# Side-chain replacements in a minibinder against a resolvase N-terminal domain

Target, the N-terminal domain of a resolvase from Anaerobium acetethylicum: MEEHVRICIYVRSNDRSSKLDTRLEELLEFAKQHSLKVTKCIVEIDEAGDISREGIKQLLRGLCDGEYEMILITSIDTITKCGKEIHSFLETVERYGKSLYSVGDGKKLTINSYSIS

Starting design, a 70-residue minibinder: NPARIIFEFDIDGITVRIILEENFIEIDFDAPAGYDGEYSLDDIARRVMRRVLRNLPEFQELARELAEAQ

Predicted complex (target, then binder):
């Protein structure tokens, strides 16, 4: 019996530039290489601002509802650059009993393992 | 009323649901239990996402036309 971790890929960009496509392709390739089961992709065009934006709300709702077990991102800056918001986001993910993986950092992000400045 | 576009279709037994808004795209992939079709979910996701991003203005115009007709 094989277990495949179900994931949501989340990407964000300030605009609809080719960087958005490149970031998405990198995450999809990572998922393929690690046999991750992509159940949802969320793409948001927005400046890194309030963590309560629609894309983040849907990302957390699906995580809470068990649609996936892990969120895959390039880096935490995709979610927010605000240290208090990073802590709040990580706390919520851990409260749900789920995980967040950063391809750029090559590791799962947790409150204890992430340095916020 | 901001335009919201919802498309749903099947690819190789996988139900794909696309939700498009002005600055937000959500794509859900719902595969049956034990899915072992011809394509991996990764390949389907890449194909779907690439087409959505390349054709976003056309999808938004179509949704506007459909909403106006109703």
């Amino acid at each position: 019996m094989e277990e495949h971790v179900r994931i949501c890929i989340y990407v964000r960009s300030n605009d609809r530039s080719s960087k958005l496509d490149t970031r998405l392709e990198e995450l999809l390739e990572f998922a393929k290489q690690h046999s991750l089961k992509v159940t949802k992709c969320i793409v948001e065009i927005d400046e890194a601002g309030d963590i309560s934006r629609e894309g983040i709300k849907q990302l957390l709702r699906g995580l809470c509802d068990g649609e996936y077990e892990m969120i895959l991102i390039t880096s935490i800056d995709t979610i927010t650059k605000c240290g208090k918001e990073i802590h709040s986001f990580l706390e919520t993910v851990e409260r749900y009993g789920k995980s967040l993986y950063s391809v750029g950092d090559g590791k799962k992000l947790t409150i204890n393992s992430y340095s916020i400045s | 009323n901001p335009a919201r576009i919802i498309f749903e279709f099947d690819i190789d037994g996988i139900t794909v649901r696309i939700i498009l808004e002005e600055n937000f795209i959500e794509i859900d992939f719902d595969a049956p239990a034990g899915y072992d079709g011809e394509y991996s979910l990764d390949d389907i996701a890449r194909r779907v996402m690439r087409r959505v991003l390349r054709n976003l203005p056309e999808f938004q115009e179509l949704a506007r036309e459909l909403a106006e007709a109703q």

The site combines a strand and a helix. The binder's third strand pairs with the target backbone along T39, C41 and V43, while the binder's helix lies against target D21 to K32, a stretch that mixes leucines with charged residues. All structures and effects described here are predictions, and none rests on a binding measurement.

Each variant is compared with the parent sequence, the best design up to that point. Replacements are always in the binder, and target residues are marked as such.

## N23R and F24Y

N23, in the loop before the third strand, rests on target I45 and pairs with its backbone. F24 lies against target I42, E54, G55 and Q58. Replacing them with arginine and tyrosine is predicted to boost binding.

R23 adds a hydrogen bond to the backbone of target I45, and Y24 keeps the same aromatic contacts. The added bond may secure the end of the strand pairing, although neither replacement is tested alone. Both are carried forward.

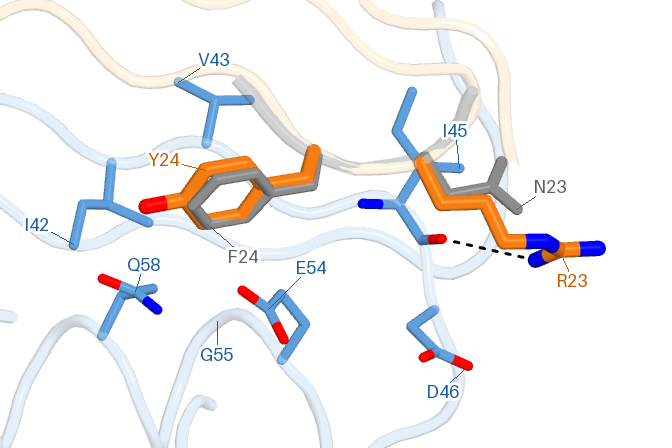
N23R and F24Y near target I42, I45, E54 and Q58, with old side chains gray, new ones orange and target residues blue. Dashes in these pictures mark polar contacts in a single prediction; the text goes by what most predictions agree on, which may be fewer bonds.

## D42N

D42, in the binder's helix, leans on target K32. With asparagine here, the variant ranks better and becomes the parent sequence.

N42 hydrogen-bonds to the backbone of target A31 and L36. Backbone carbonyls are poor partners for a carboxylate, so the gain may come from removing the charge as well as from the amide's ability to donate hydrogen bonds.

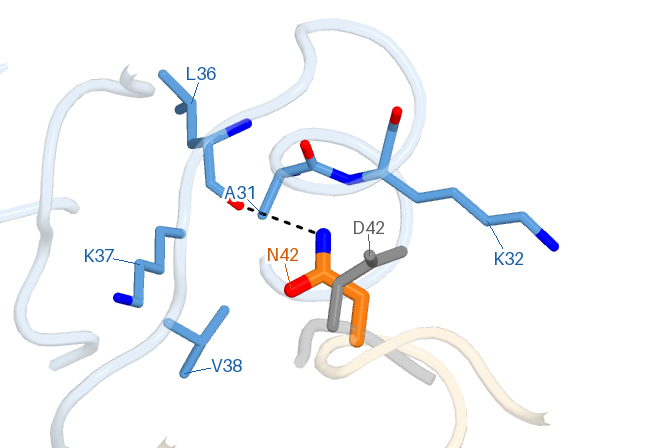
D42N beside target A31, K32 and L36.

## F29S

F29, on the third strand, pairs with the backbone of target T39 and covers target V38 and T39. Serine in its place is disfavored by the calculation and is not kept.

The backbone bond survives, but the packing is lost, as is the contact of binder L41 with target K37. Serine is probably too small and polar to cover this patch.

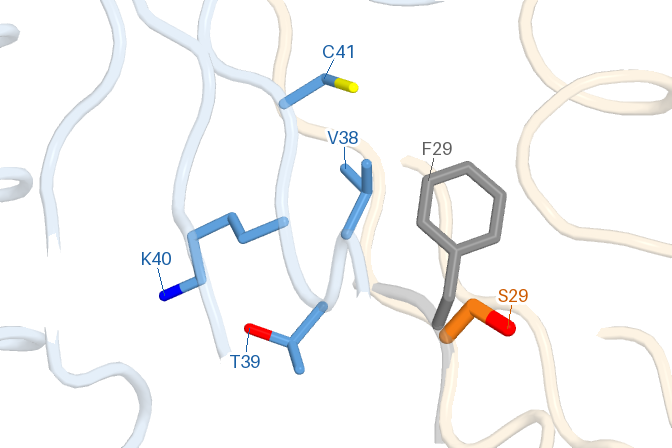
F29S with target V38, T39, K40 and C41.

## Y24Q and N42T

Y24 sits against target I42, G55 and Q58, while N42 bonds to the backbone of target A31 and L36. The variant with glutamine and threonine is predicted to bind worse, so the parent sequence stands.

Q24 still touches target I42 and hydrogen-bonds to target Q58, but leaves target G55. T42 keeps the bond to target L36 and rests on target A31, K32 and V38. Losing the aromatic ring may be the cost, or placing a β-branched residue in a helix; the pair cannot separate these.

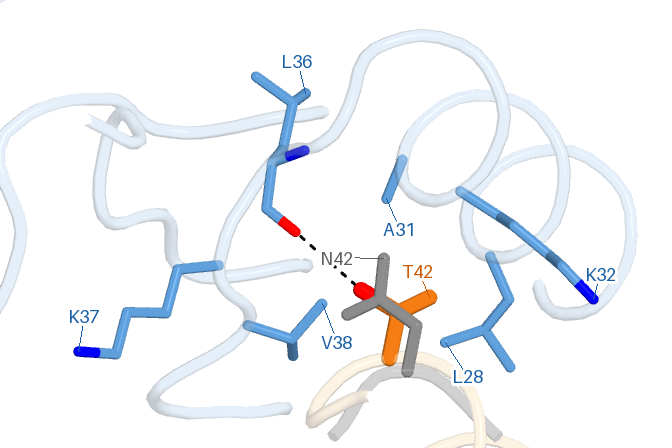
N42T among target A31, K32, L36 and V38.

## I27D and M49L

I27, in the middle of the paired strand, bonds to the backbone of target C41. M49 reaches from the helix to target L24, L28 and C41. With aspartate and leucine, the design ranks far worse and is dropped.

The binder adopts a different pose, in which neither new residue holds a lasting contact with the target. A charge in the hydrophobic layer between strand and helix is a plausible cause, though branched leucine may also fit less well than flexible methionine.

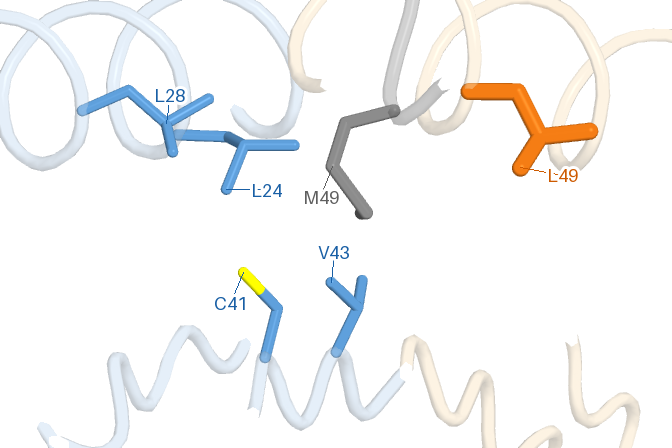
M49L with target L24, L28, C41 and V43.

## Q60W

Q60, late in the helix, touches target R16 and hydrogen-bonds to it. Tryptophan leaves the ranking essentially unchanged and is not adopted.

W60 lies against target R16 without the hydrogen bond. Ring packing may offset the lost bond, or this peripheral contact may matter little.

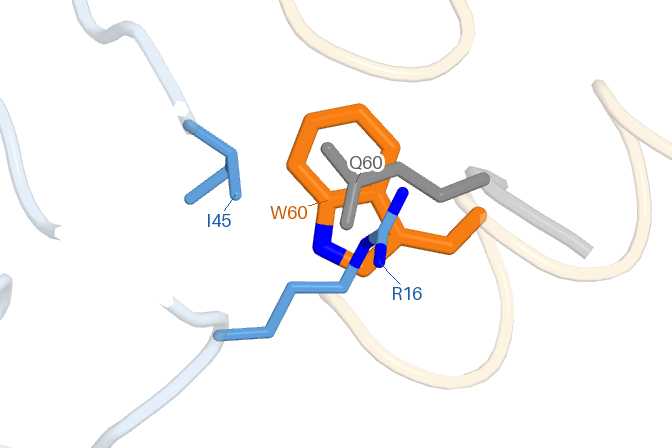
Q60W near target R16 and I45.

## R46K

From the helix, R46 forms salt bridges with target E25 and E29 and rests on target L28. The lysine variant is predicted to bind about equally well, and the parent sequence is retained.

K46 keeps the contacts with target L28 and E29 but loses the bridge to target E25. A positive charge on a long aliphatic stem appears sufficient here.

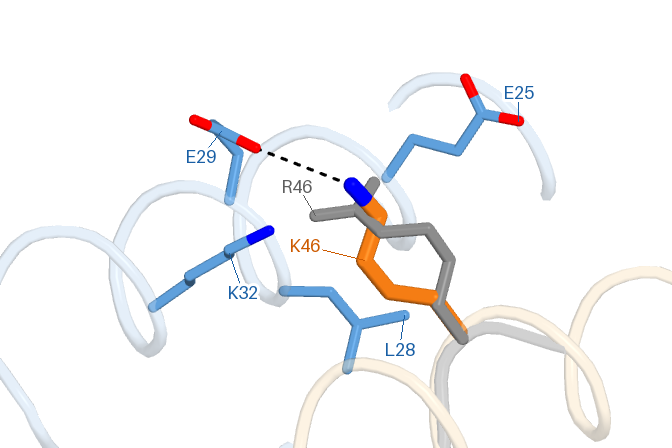
R46K facing target E25, L28, E29 and K32.

## E26L and R50K

E26, on the third strand, lies along target K40 and forms a salt bridge with it. R50, in the helix, bridges to target E25. Together, leucine and lysine are predicted to diminish binding, and neither is kept.

L26 touches target K40, I42 and Q58, while K50 finds no stable partner. Binder Y24 also slips off target I42 and G55, and binder I25 stops packing against target V43. The new hydrophobic contact apparently fails to repay the lost charge pairs and disturbed packing.

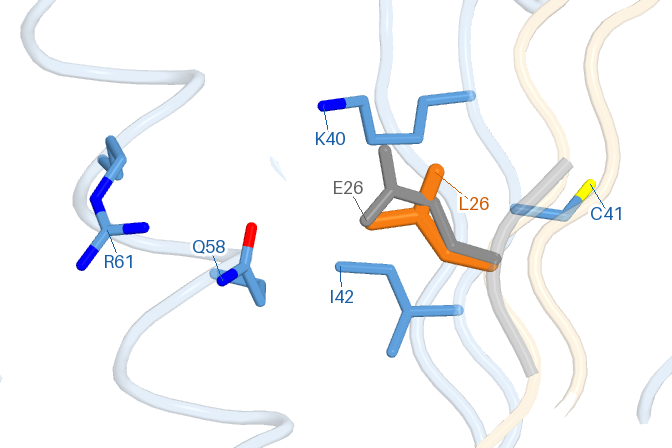
E26L beside target K40, I42 and Q58.

## R23L and A45W

R23 hydrogen-bonds to the backbone of target I45, and the small helix residue A45 touches target V38. The combination of leucine and tryptophan is strongly disfavored by the calculation and is discarded.

L23 keeps the backbone pairing and rests on target I45, but cannot make arginine's side-chain bond. W45 contacts target L28 and V38 through C41, and bonds to the backbone of target V38. The richer contacts do not explain the outcome. The bulky ring may strain a space suited to alanine, with the change at position 23 possibly contributing.

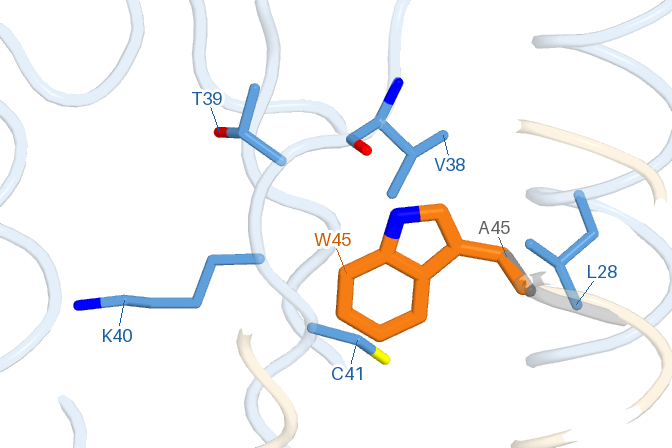
A45W among target L28, V38, T39, K40 and C41.

## I27V and E58S

I27 meets the target through its backbone bond to target C41, and E58, in the helix, has no persistent target contact. Valine and serine at these positions are favored by the calculation, and both enter the parent sequence.

V27 keeps the same bond, and S58 likewise stays off the target, so the contacts offer no clear explanation. Valine's compact, strand-friendly shape might help, as might one less negative charge facing an acidic target surface.

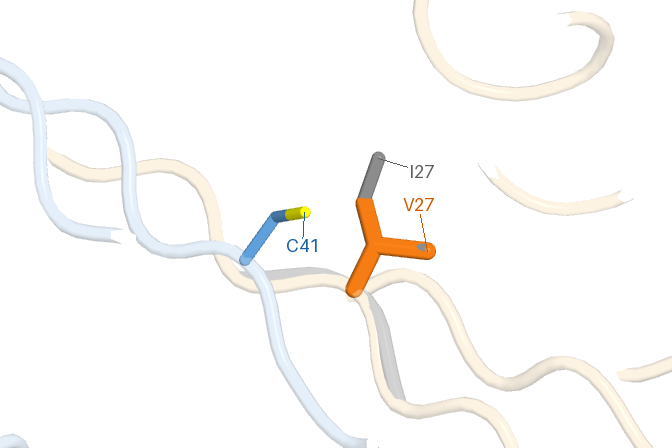
I27V next to target C41.

## L20P

Binder L20 lies in the second strand and makes no regular contact with the target. Proline here is predicted to boost binding and is carried forward.

P20 does not engage the target either. Elsewhere, binder Y24 gains contact with target E44 and binder N42 with target V38, while some other packing is lost. Any benefit is presumably indirect, perhaps through the shape of the nearby loop, since proline usually suits strands poorly.

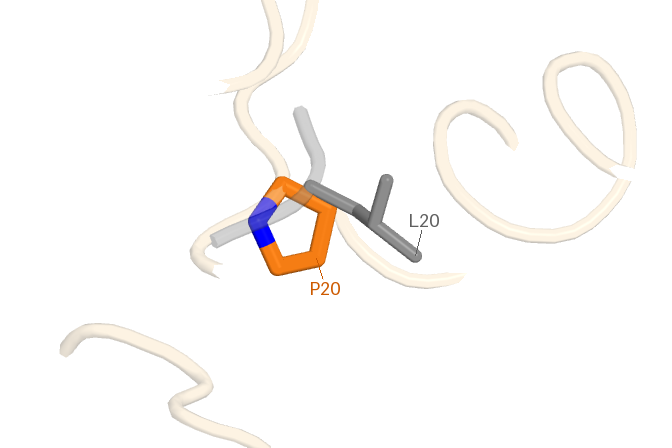
L20P, with no target residue close enough to be drawn.

## I25V and L53R

On the third strand, I25 pairs with target V43 and packs against it. L53, in the helix, sits among target L20, D21, L24 and V43. With valine and arginine, the variant ranks about level with the parent sequence, which stays in place.

V25 keeps only the backbone bond. R53 leaves the hydrophobic residues and forms a salt bridge with target D21, which may compensate for the lost packing.

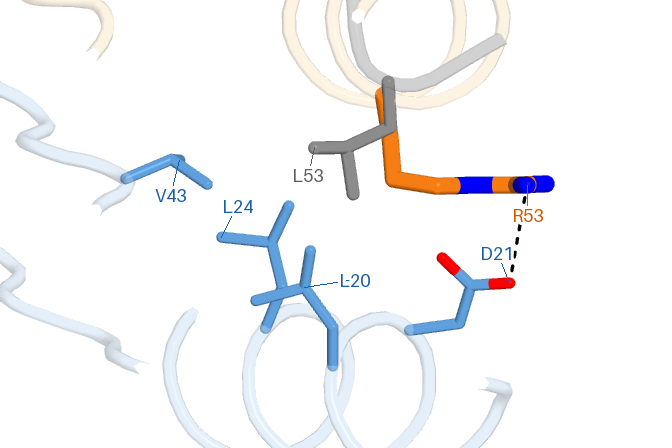
L53R with target L20, D21, L24 and V43.

## V27A and R46K

V27 pairs with target C41, while R46 lies on target E25 and L28 and bridges to target E25 and E29. Changing them to alanine and lysine gives a variant that ranks worse and is set aside.

A27 retains the backbone bond, and K46 retains the packing and salt bridges. Because R46K alone is neutral in an earlier parent sequence, alanine is the likelier cause. It favors strands less than valine does and may leave the binder underpacked.

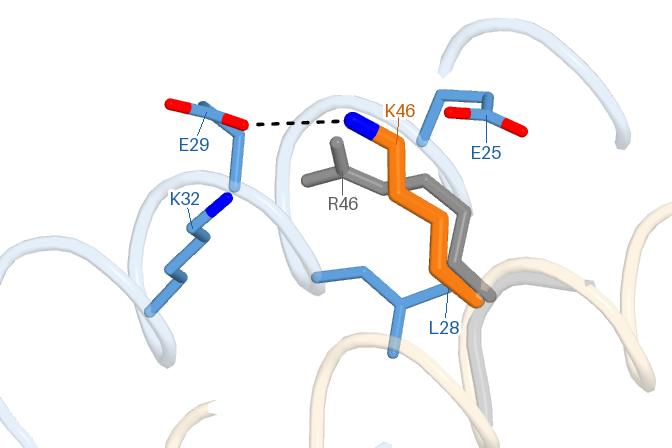
R46K alongside target E25, L28, E29 and K32.

## P57Q

P57, in the helix, touches target R16. Glutamine makes no appreciable difference to predicted binding and is not taken up.

Q57 touches the same arginine, which suggests that this contact does not depend on the proline ring.

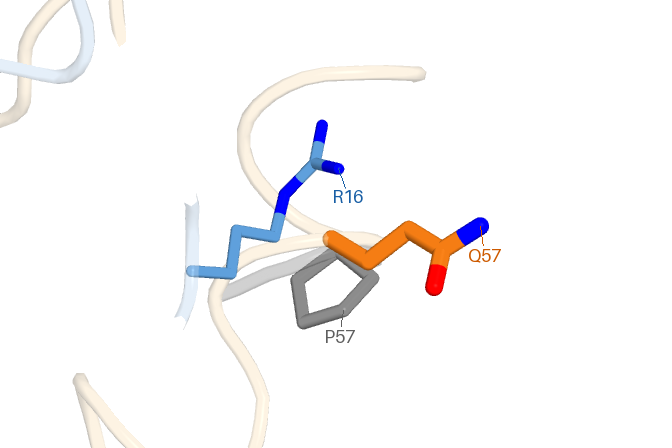
P57Q beside target R16.

## R50H and L56D

R50 forms a salt bridge with target E25, and L56, further along the helix, lies against target R16 and I45. The histidine and aspartate variant is predicted to bind worse and is not retained.

Neither new residue keeps a target contact, and binder P57 and Q60 lose interactions with target R16. Histidine is shorter than arginine and mostly uncharged, while aspartate lacks leucine's nonpolar surface, so either could account for the decline.

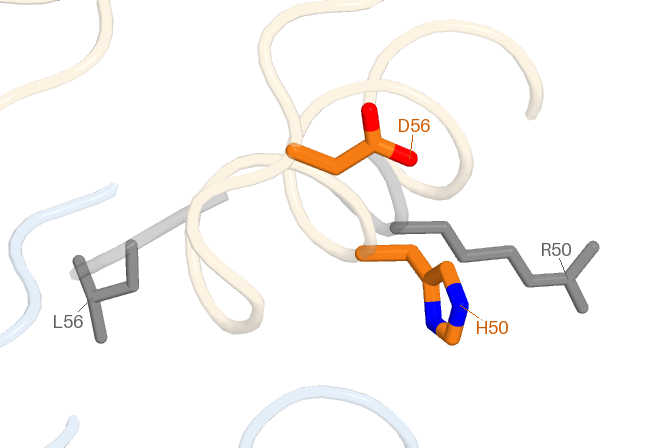
R50H and L56D, with the old binder laid onto the new pose and no target residue close enough to be drawn.

## N42M

In the parent sequence, N42 bonds to the backbone of target L36 and V38 and rests against the latter. Methionine ranks about the same, so asparagine stays.

M42 trades the hydrogen bonds for packing against target L28, A31, K32 and V38. The position seems to accept either kind of contact, consistent with loss of charge being part of asparagine's advantage over aspartate.

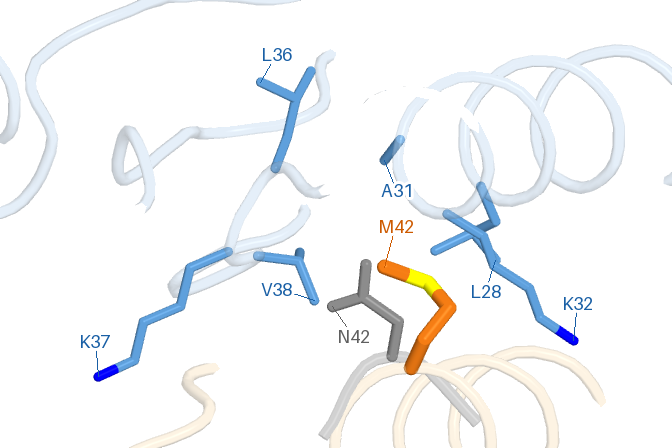
N42M among target L28, A31, K32 and V38.

## The final design and what the target favors

The best design overall is the L20P variant, which also carries N23R, F24Y, I27V, D42N and E58S. It ranks far better than the starting design, and its interface is predicted with confidence.

Final sequence: NPARIIFEFDIDGITVRIIPEERYIEVDFDAPAGYDGEYSLNDIARRVMRRVLRNLPSFQELARELAEAQ

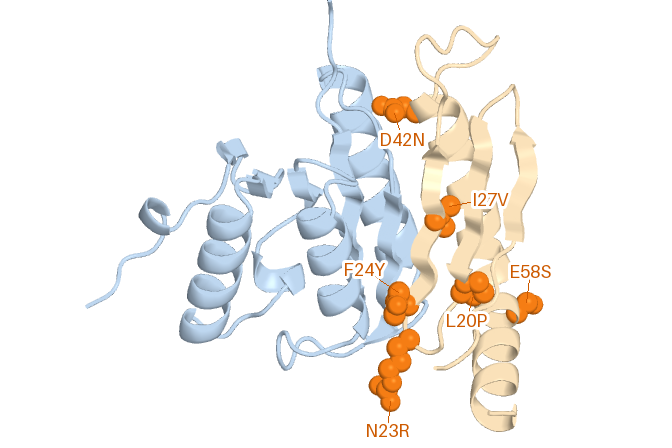
The final complex, with the target pale blue, the binder pale orange and side chains that differ from the start as orange spheres.

The predictions favor a binder whose backbone at positions 23, 25, 27 and 29 pairs with target I45, V43, C41 and T39. Along this edge, the preferred design has arginine at 23, aromatic rings at 24 and 29, a β-branched hydrophobic residue at 27, and acidic residues at 26 and 28 facing target K40.

On the helix, they favor uncharged asparagine or methionine at 42, arginine or lysine at 46, and arginine at 50, with the basic residues facing target E25 and E29. Small A45 and nonpolar M49, L53 and L56 supply the packing, although arginine at 53 is tolerated alongside I25V. Positions 57 and 60 appear permissive, and proline at binder position 20 helps from outside the interface.

The clearest thing to avoid is trading the ring at 29 for a small polar residue. With less certainty, because the evidence comes from paired replacements, the predictions also argue against aspartate or alanine at 27, bulk at 45, aspartate at 56, and giving up the ring at 24 or the salt bridges at 26 and 50.